User: The target is TdcF, a reactive intermediate deaminase. Where does this antibody Fv sit on it?

Target sequence: MAQVIPVDLPDLGQPFSWATRAAGMTFTAQGPVRGDGTIETGSIEAQARLTFENLRRTLAAGGLRLHDVAQVLIYLTEDEDMRAVDRVYRTFFDAPYPNRSTVVVKALVVPGMRIEIVAYAAACDAPARATTNSPI

Starting Fv: VH: QVQLVQSGAEVKKPGSSVKVSCKASGGSFSYHVISWVRQAPGQGLEWMGGIFSLLTTTNYAQKFQGRVTITADESTSTAYMELSSLRSEDTAVYYCARTSRKPGSGLAFDIWGQGTMVTVSS VL: DIQMTQSPSTLSASVGDRVTITCRASQSIERYVAWYQQKPGKAPKLLIYKAKKLESGVPSRFSGSGSGTEFTLTISSLQPDDFATYYCQQANSYPLTFGGGTKVEIK

A model of the two together, with the target as the first chain:
């Protein structure tokens, strides 16, 4: 049974949780949602920045950081936006990067929204995952 | 064929309110933002606000905040705009319009209602 | 708020002329500009979105260009049906805003 992680993001009145935890994994979906629940519809850079800030805030609520992210799925509505999203992405993530898949979709549910992400994160748990190497 | 059909012309006194309806037919209603745009005689277009009924979210232009209320009834595919505390400068044609969902259209309006003349006079 | 400055406000032209209307945004709207045609007593009609994409059913004599803050609408050979008022609109972010309009009149 998945546990809901309480997150200091607005309740949008829709049937979803901002983050859940199950089987040692944290699951979250994020978009450019402002603190008042409205959507940032401005430039793709502004939307992406808010989206990844919301990811960071959500992970922190579960005791995780961005370097704990294993995979990011990025959904865009415009292929031209990829370069700007990458520029913002590099201000949030450092090498070694998480696994990533980026696709362009026909639309996102909210008009004017140009990016949405899904992220999967895991804390380092039993040594089997960590392999005992000390690369740091 | 997608159409937005608006309620008929209104004559109102200063200080009263008006409620204009906009009924969608021939297409999805809740998947589009329905916005209201007014045009005073001989003047340009002025966006007032809009509603995304699927998620019941609204946005208003600051100029109209506190005087305009935009609602929707999904069961009838109808949006409403109510403007209160009317004054003579609110005399205008009021249009409803829906956002396009074509890729890359952003918040552009692809379908417009026929317009509703609201005249405010004593 | 993003202000849209449209010029000229009025333009006199003859059938067959090439007509160009410009619109400037107060900050970058990328390519998210739309252009509308409005005839007297009628609702606006979408001509162009994403700066240069023609809406279905719009004649190919209409074209758009620009990005960032500067945009143009061009009618390559003006036809009698094209005498109307034209508006640009930024379709990037709320609040949505329009240019002041350009009335294209018979010379």

Reply: The site is mostly loops. It includes a hydrophobic stretch from target Ala107 to Pro111, an acidic patch at Glu78, Glu80 and Asp81 near Arg114, and a segment around Gly42. All structures and binding effects here come from computation rather than measurement. Binder residues carry a VH or VL label, and numbering runs sequentially along each chain.

User: Call the best design so far the template. Is the first candidate, VH L55I with VL N92D, favourable for binding?

Reply: No, it is predicted to be strongly unfavourable. In the template, VH Leu55 rests against target Gln14, and VL Asn92 against target Gly42. The mutations move a side-chain branch and add a negative charge, but the candidate has no reliable pose to show which matters.

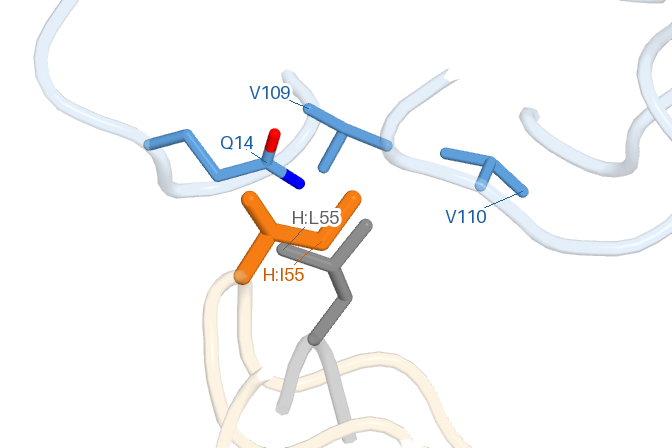
VH L55I near target Gln14, Val109 and Val110, with the old side chain gray, the new one orange and the target's residues blue. In every panel, a dashed line is a polar contact in that particular model; the text goes by what most predictions agree on, which may be fewer bonds.

User: Which way does affinity move with VH G104Y?

Reply: Sharply downward, by prediction. VH Gly104 in CDR-H3 only grazes target Glu78. There may be no room for a ring, or the loop may need glycine's flexibility; the modelled complex is too uncertain to tell.

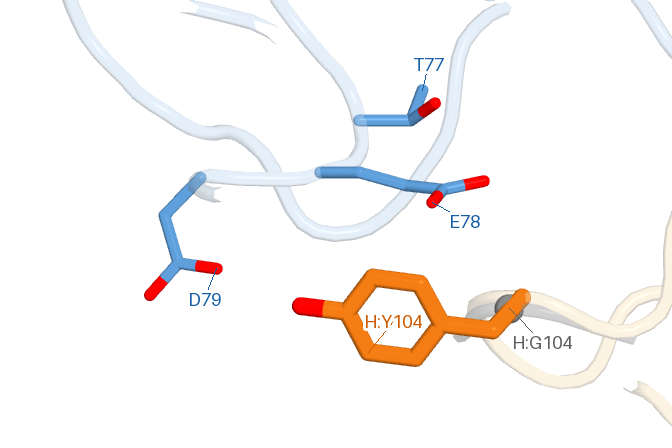
VH G104Y beside target Thr77, Glu78 and Asp79.

User: Is the target bound less tightly after VL Y32T with VL K50L?

Reply: Yes, far less tightly in the prediction. VL Tyr32 hydrogen-bonds to target Glu78 and Arg114 and lies against the latter, while VL Lys50 forms salt bridges with target Glu78 and Glu80. No dependable pose emerges, but threonine probably lacks the reach, and leucine cannot pair with an acid.

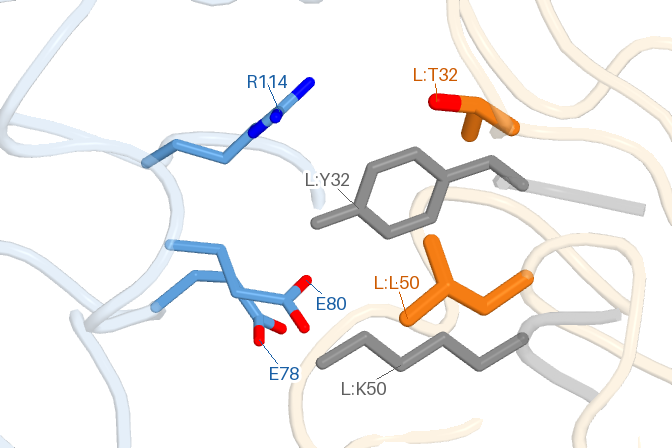
VL Y32T and K50L with target Glu78, Glu80 and Arg114.

User: Does VH L107W retain, exceed or fall short of the template's binding?

Reply: It is expected to fall far short. VH Leu107 makes a nonpolar contact with target Pro111. Tryptophan is also hydrophobic but may be too bulky here, though its placement is unresolved.

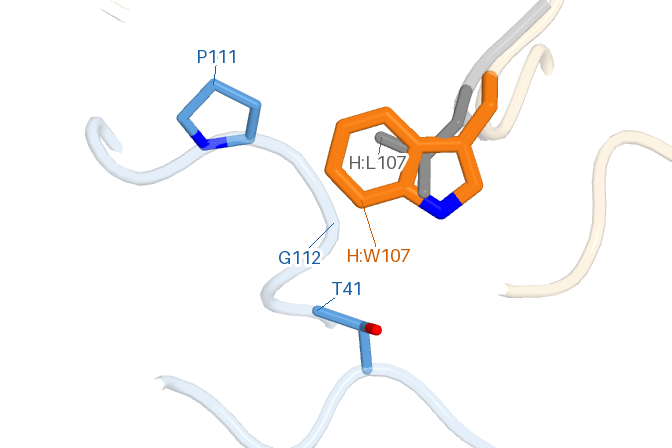
VH L107W near target Thr41, Pro111 and Gly112.

User: I only have budget for candidates that improve binding. Does VL K50H qualify?

Reply: It doesn't; predicted binding goes down. The salt bridges from VL Lys50 to target Glu78 and Glu80 disappear, and histidine merely brushes Glu80. Being shorter and mostly uncharged, it seems a poor partner for this acidic patch.

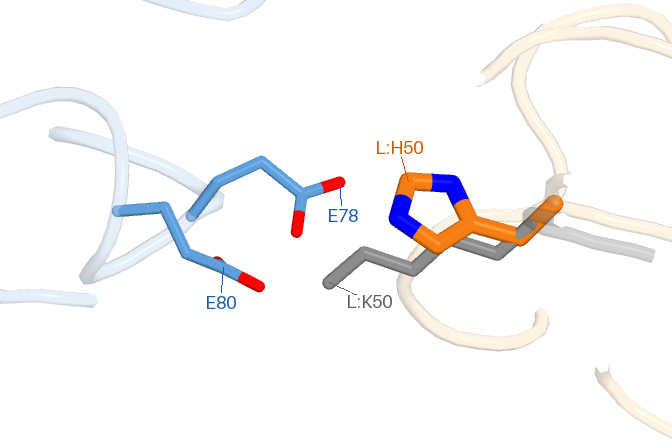
VL K50H with target Glu78 and Glu80.

User: Does VH S28D with VH S100T give better affinity than the template has?

Reply: No, computed affinity is poorer. Neither position touches the target consistently, before or after, so the contacts don't explain the loss.

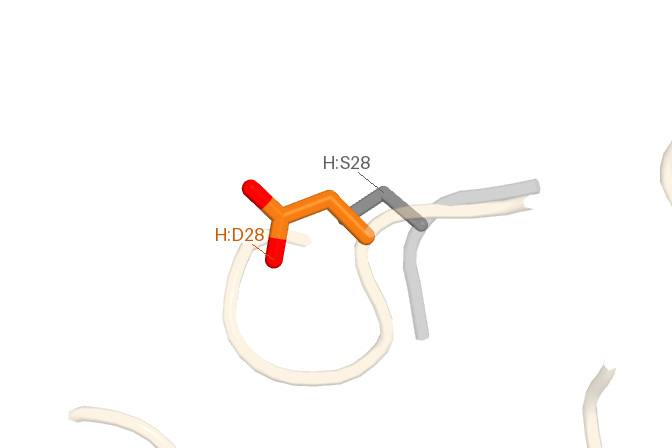
VH S28D, with no target residue near enough to draw.

User: Is VH L107H with VL R31H a favourable change?

Reply: No, it is modelled as very unfavourable. A polar ring replaces VH Leu107 against target Pro111, and a mostly neutral one replaces VL Arg31, which forms a salt bridge with target Glu80. The candidate cannot be placed reliably, and the two effects cannot be separated.

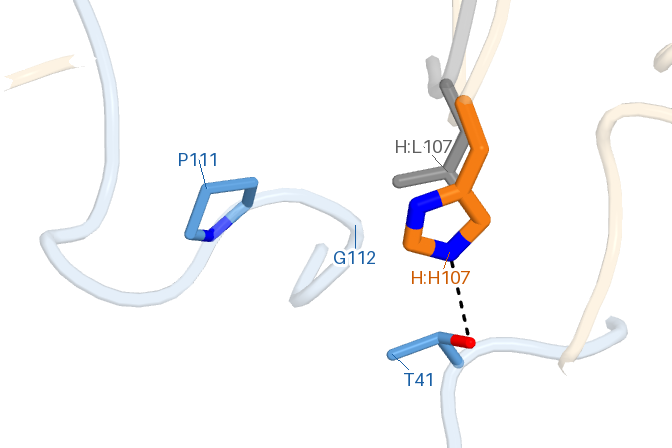
VH L107H near target Thr41, Pro111 and Gly112.

User: Where does affinity go with VL E30L plus VL K50R?

Reply: Steeply downward, according to the prediction. VL Glu30 touches target Ser43 and pairs with target Arg114, although it also lies near the target's like-charged Asp81. Leucine would remove both attraction and repulsion. Arginine keeps the charge that VL Lys50 offers target Glu78 and Glu80, but changes its shape. With no trustworthy pose, either could be responsible.

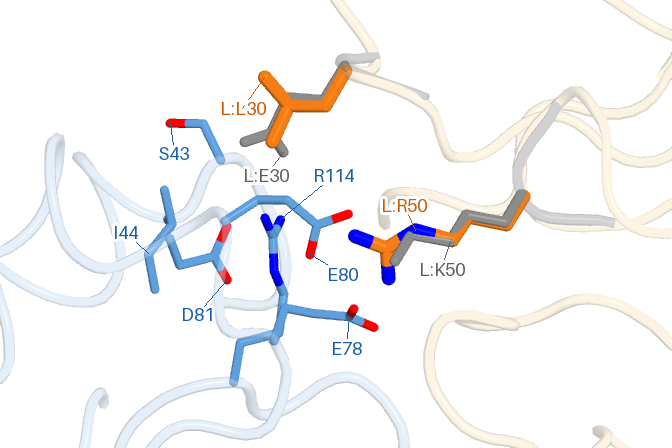
VL E30L and K50R laid onto the template's pose, with target Ser43, Glu78, Glu80, Asp81 and Arg114.

User: Does the hold on the target loosen after VH R101F with VL Y32K?

Reply: Yes, it is predicted to loosen greatly. VH Arg101 hydrogen-bonds to the backbone of target Leu108 and Val109 and leans on Pro111; a phenylalanine side chain cannot make those bonds. Lysine in place of VL Tyr32 would put a positive charge by target Arg114. Both are plausible costs, but the new geometry is uncertain.

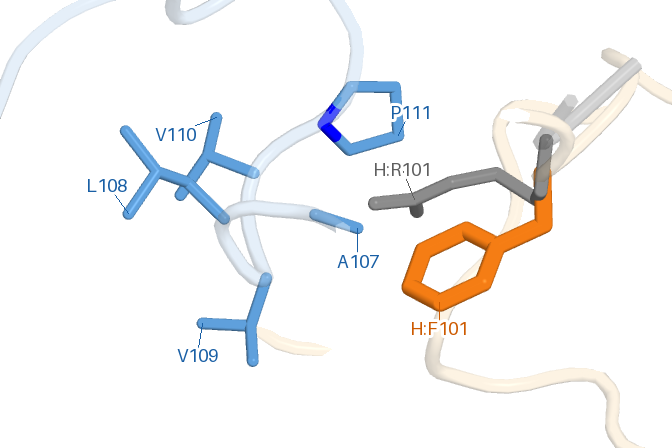
VH R101F beside target Ala107 through Pro111.

User: Does VH L55F with VL N92L match, exceed or trail the template?

Reply: It exceeds it in predicted binding and becomes the template. VH Phe55 keeps leucine's contact with target Gln14 and also reaches Val109 and Val110. VL Leu92 covers target Ser43 as well as Gly42, and VL Glu30 gains a hydrogen bond to the backbone of target Ile44. Broader packing probably helps, though neither mutation can be credited alone.

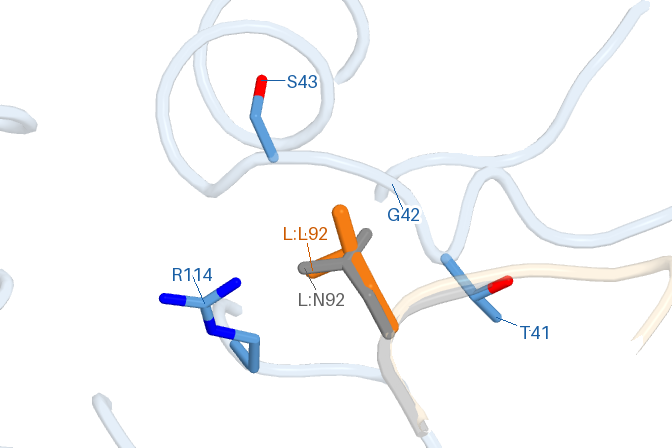
VL N92L with target Thr41, Gly42, Ser43 and Arg114.

User: Does VH F52I with VH R101I earn a place in a budget reserved for improvements?

Reply: It doesn't; predicted binding drops steeply. VH Phe52 lies across target Val109, Val110 and Pro111, and VH Arg101 bonds to that loop's backbone. Isoleucine offers less surface and no side-chain hydrogen bonds, but without a reliable pose neither loss can be singled out.

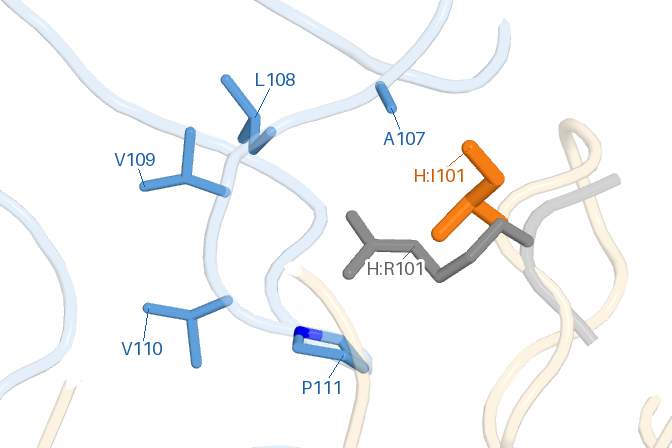
VH R101I beside target Ala107 through Pro111.

User: Is affinity better with VL R31K?

Reply: No, computed affinity is about equal, so the template keeps VL Arg31. The salt bridge to target Glu80 is lost, and lysine finds no lasting contact, which suggests that this particular bridge contributes little.

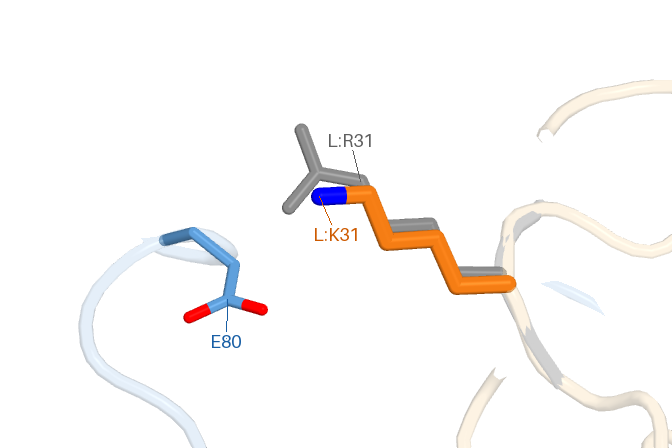
VL R31K with target Glu80.

User: Is VH R101Y with VL L92M favourable for binding?

Reply: No, it is predicted to be very unfavourable. VH Tyr101 touches target Ala107 but gives up arginine's hydrogen bonds to the Leu108 and Val109 backbone and its contact with Pro111. VL Met92 keeps target Gly42 but loses Ser43. The missing hydrogen bonds are a likely cost, although both mutations may contribute.

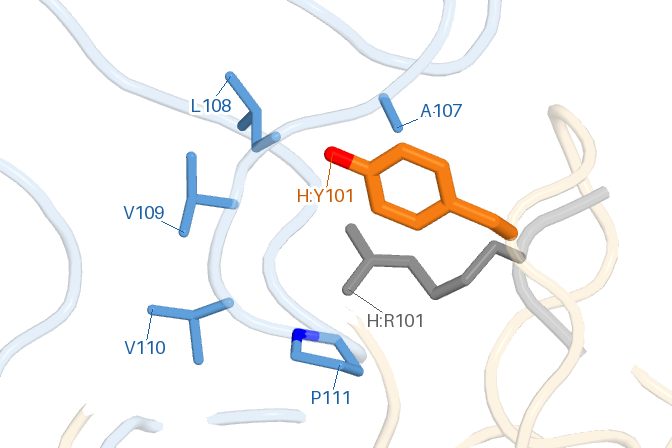
VH R101Y beside target Ala107 through Pro111.

User: In which direction does VH T99Y with VH R101F move affinity?

Reply: Far downward, by prediction. VH Thr99 only skims target Pro111, and tyrosine might crowd that spot, while phenylalanine again removes the group that bonds to the target backbone. No convincing pose is available to distinguish these explanations.

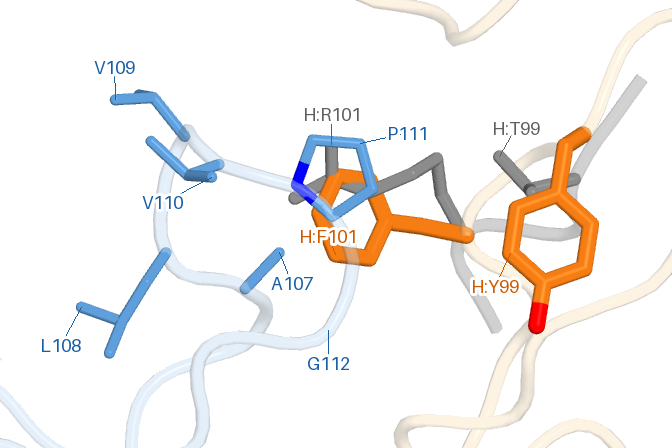
VH T99Y and R101F beside target Ala107 through Gly112.

User: Is the target held less tightly after VL L92F?

Reply: No, more tightly in the prediction, and the mutation is carried forward. VL Phe92 keeps leucine's packing against target Gly42 and Ser43 and adds a hydrogen bond between its own backbone and that of Gly42. The flat ring may fit this loop better, letting the main chains approach. Elsewhere, VH Leu54 gains a backbone hydrogen bond to target Gln14 and VL Ser93 meets target Thr41, while VH Phe55 loses target Val109 and VL Glu30 loses its bond to target Ile44.

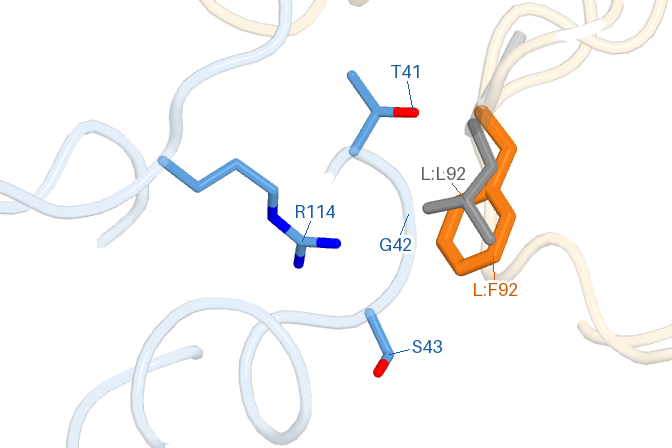
VL L92F with target Thr41, Gly42, Ser43 and Arg114.

User: Which design is best overall?

Reply: The one carrying VH L55F and VL N92F relative to the start. Its predicted binding is far better than the starting Fv's, with moderate confidence in the modelled interface.

Final Fv: VH: QVQLVQSGAEVKKPGSSVKVSCKASGGSFSYHVISWVRQAPGQGLEWMGGIFSLFTTTNYAQKFQGRVTITADESTSTAYMELSSLRSEDTAVYYCARTSRKPGSGLAFDIWGQGTMVTVSS VL: DIQMTQSPSTLSASVGDRVTITCRASQSIERYVAWYQQKPGKAPKLLIYKAKKLESGVPSRFSGSGSGTEFTLTISSLQPDDFATYYCQQAFSYPLTFGGGTKVEIK

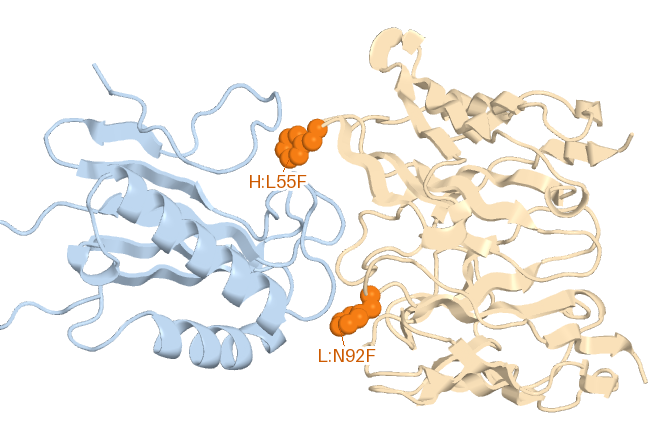
The final complex, with the target pale blue, the binder pale orange, and the VH L55F and VL N92F side chains as orange spheres.

User: What does this target want from a binder?

Reply: The predictions favour nonpolar side chains around target Val109 to Pro111, supplied by VH Val33, Phe52, Phe55 and Leu107, with VH Arg101 donating hydrogen bonds to the adjoining backbone. At the charged patch, they favour VL Lys50 facing target Glu78 and Glu80, alongside VL Tyr32 and Glu30 at target Arg114; VL Arg31 can give way to lysine. Against target Gly42 and Ser43, they prefer phenylalanine to leucine at VL position 92. The case for VH Phe55 rests on a paired change.

They disfavour tyrosine at VH Gly104, tryptophan at VH Leu107 and histidine at VL Lys50. Every candidate replacing VH Arg101 or VL Tyr32 also fares much worse, though always with a second mutation. Overall, the predictions favour keeping these polar anchors, avoiding extra bulk in CDR-H3, and extending aromatic packing from CDR-H2 and CDR-L3.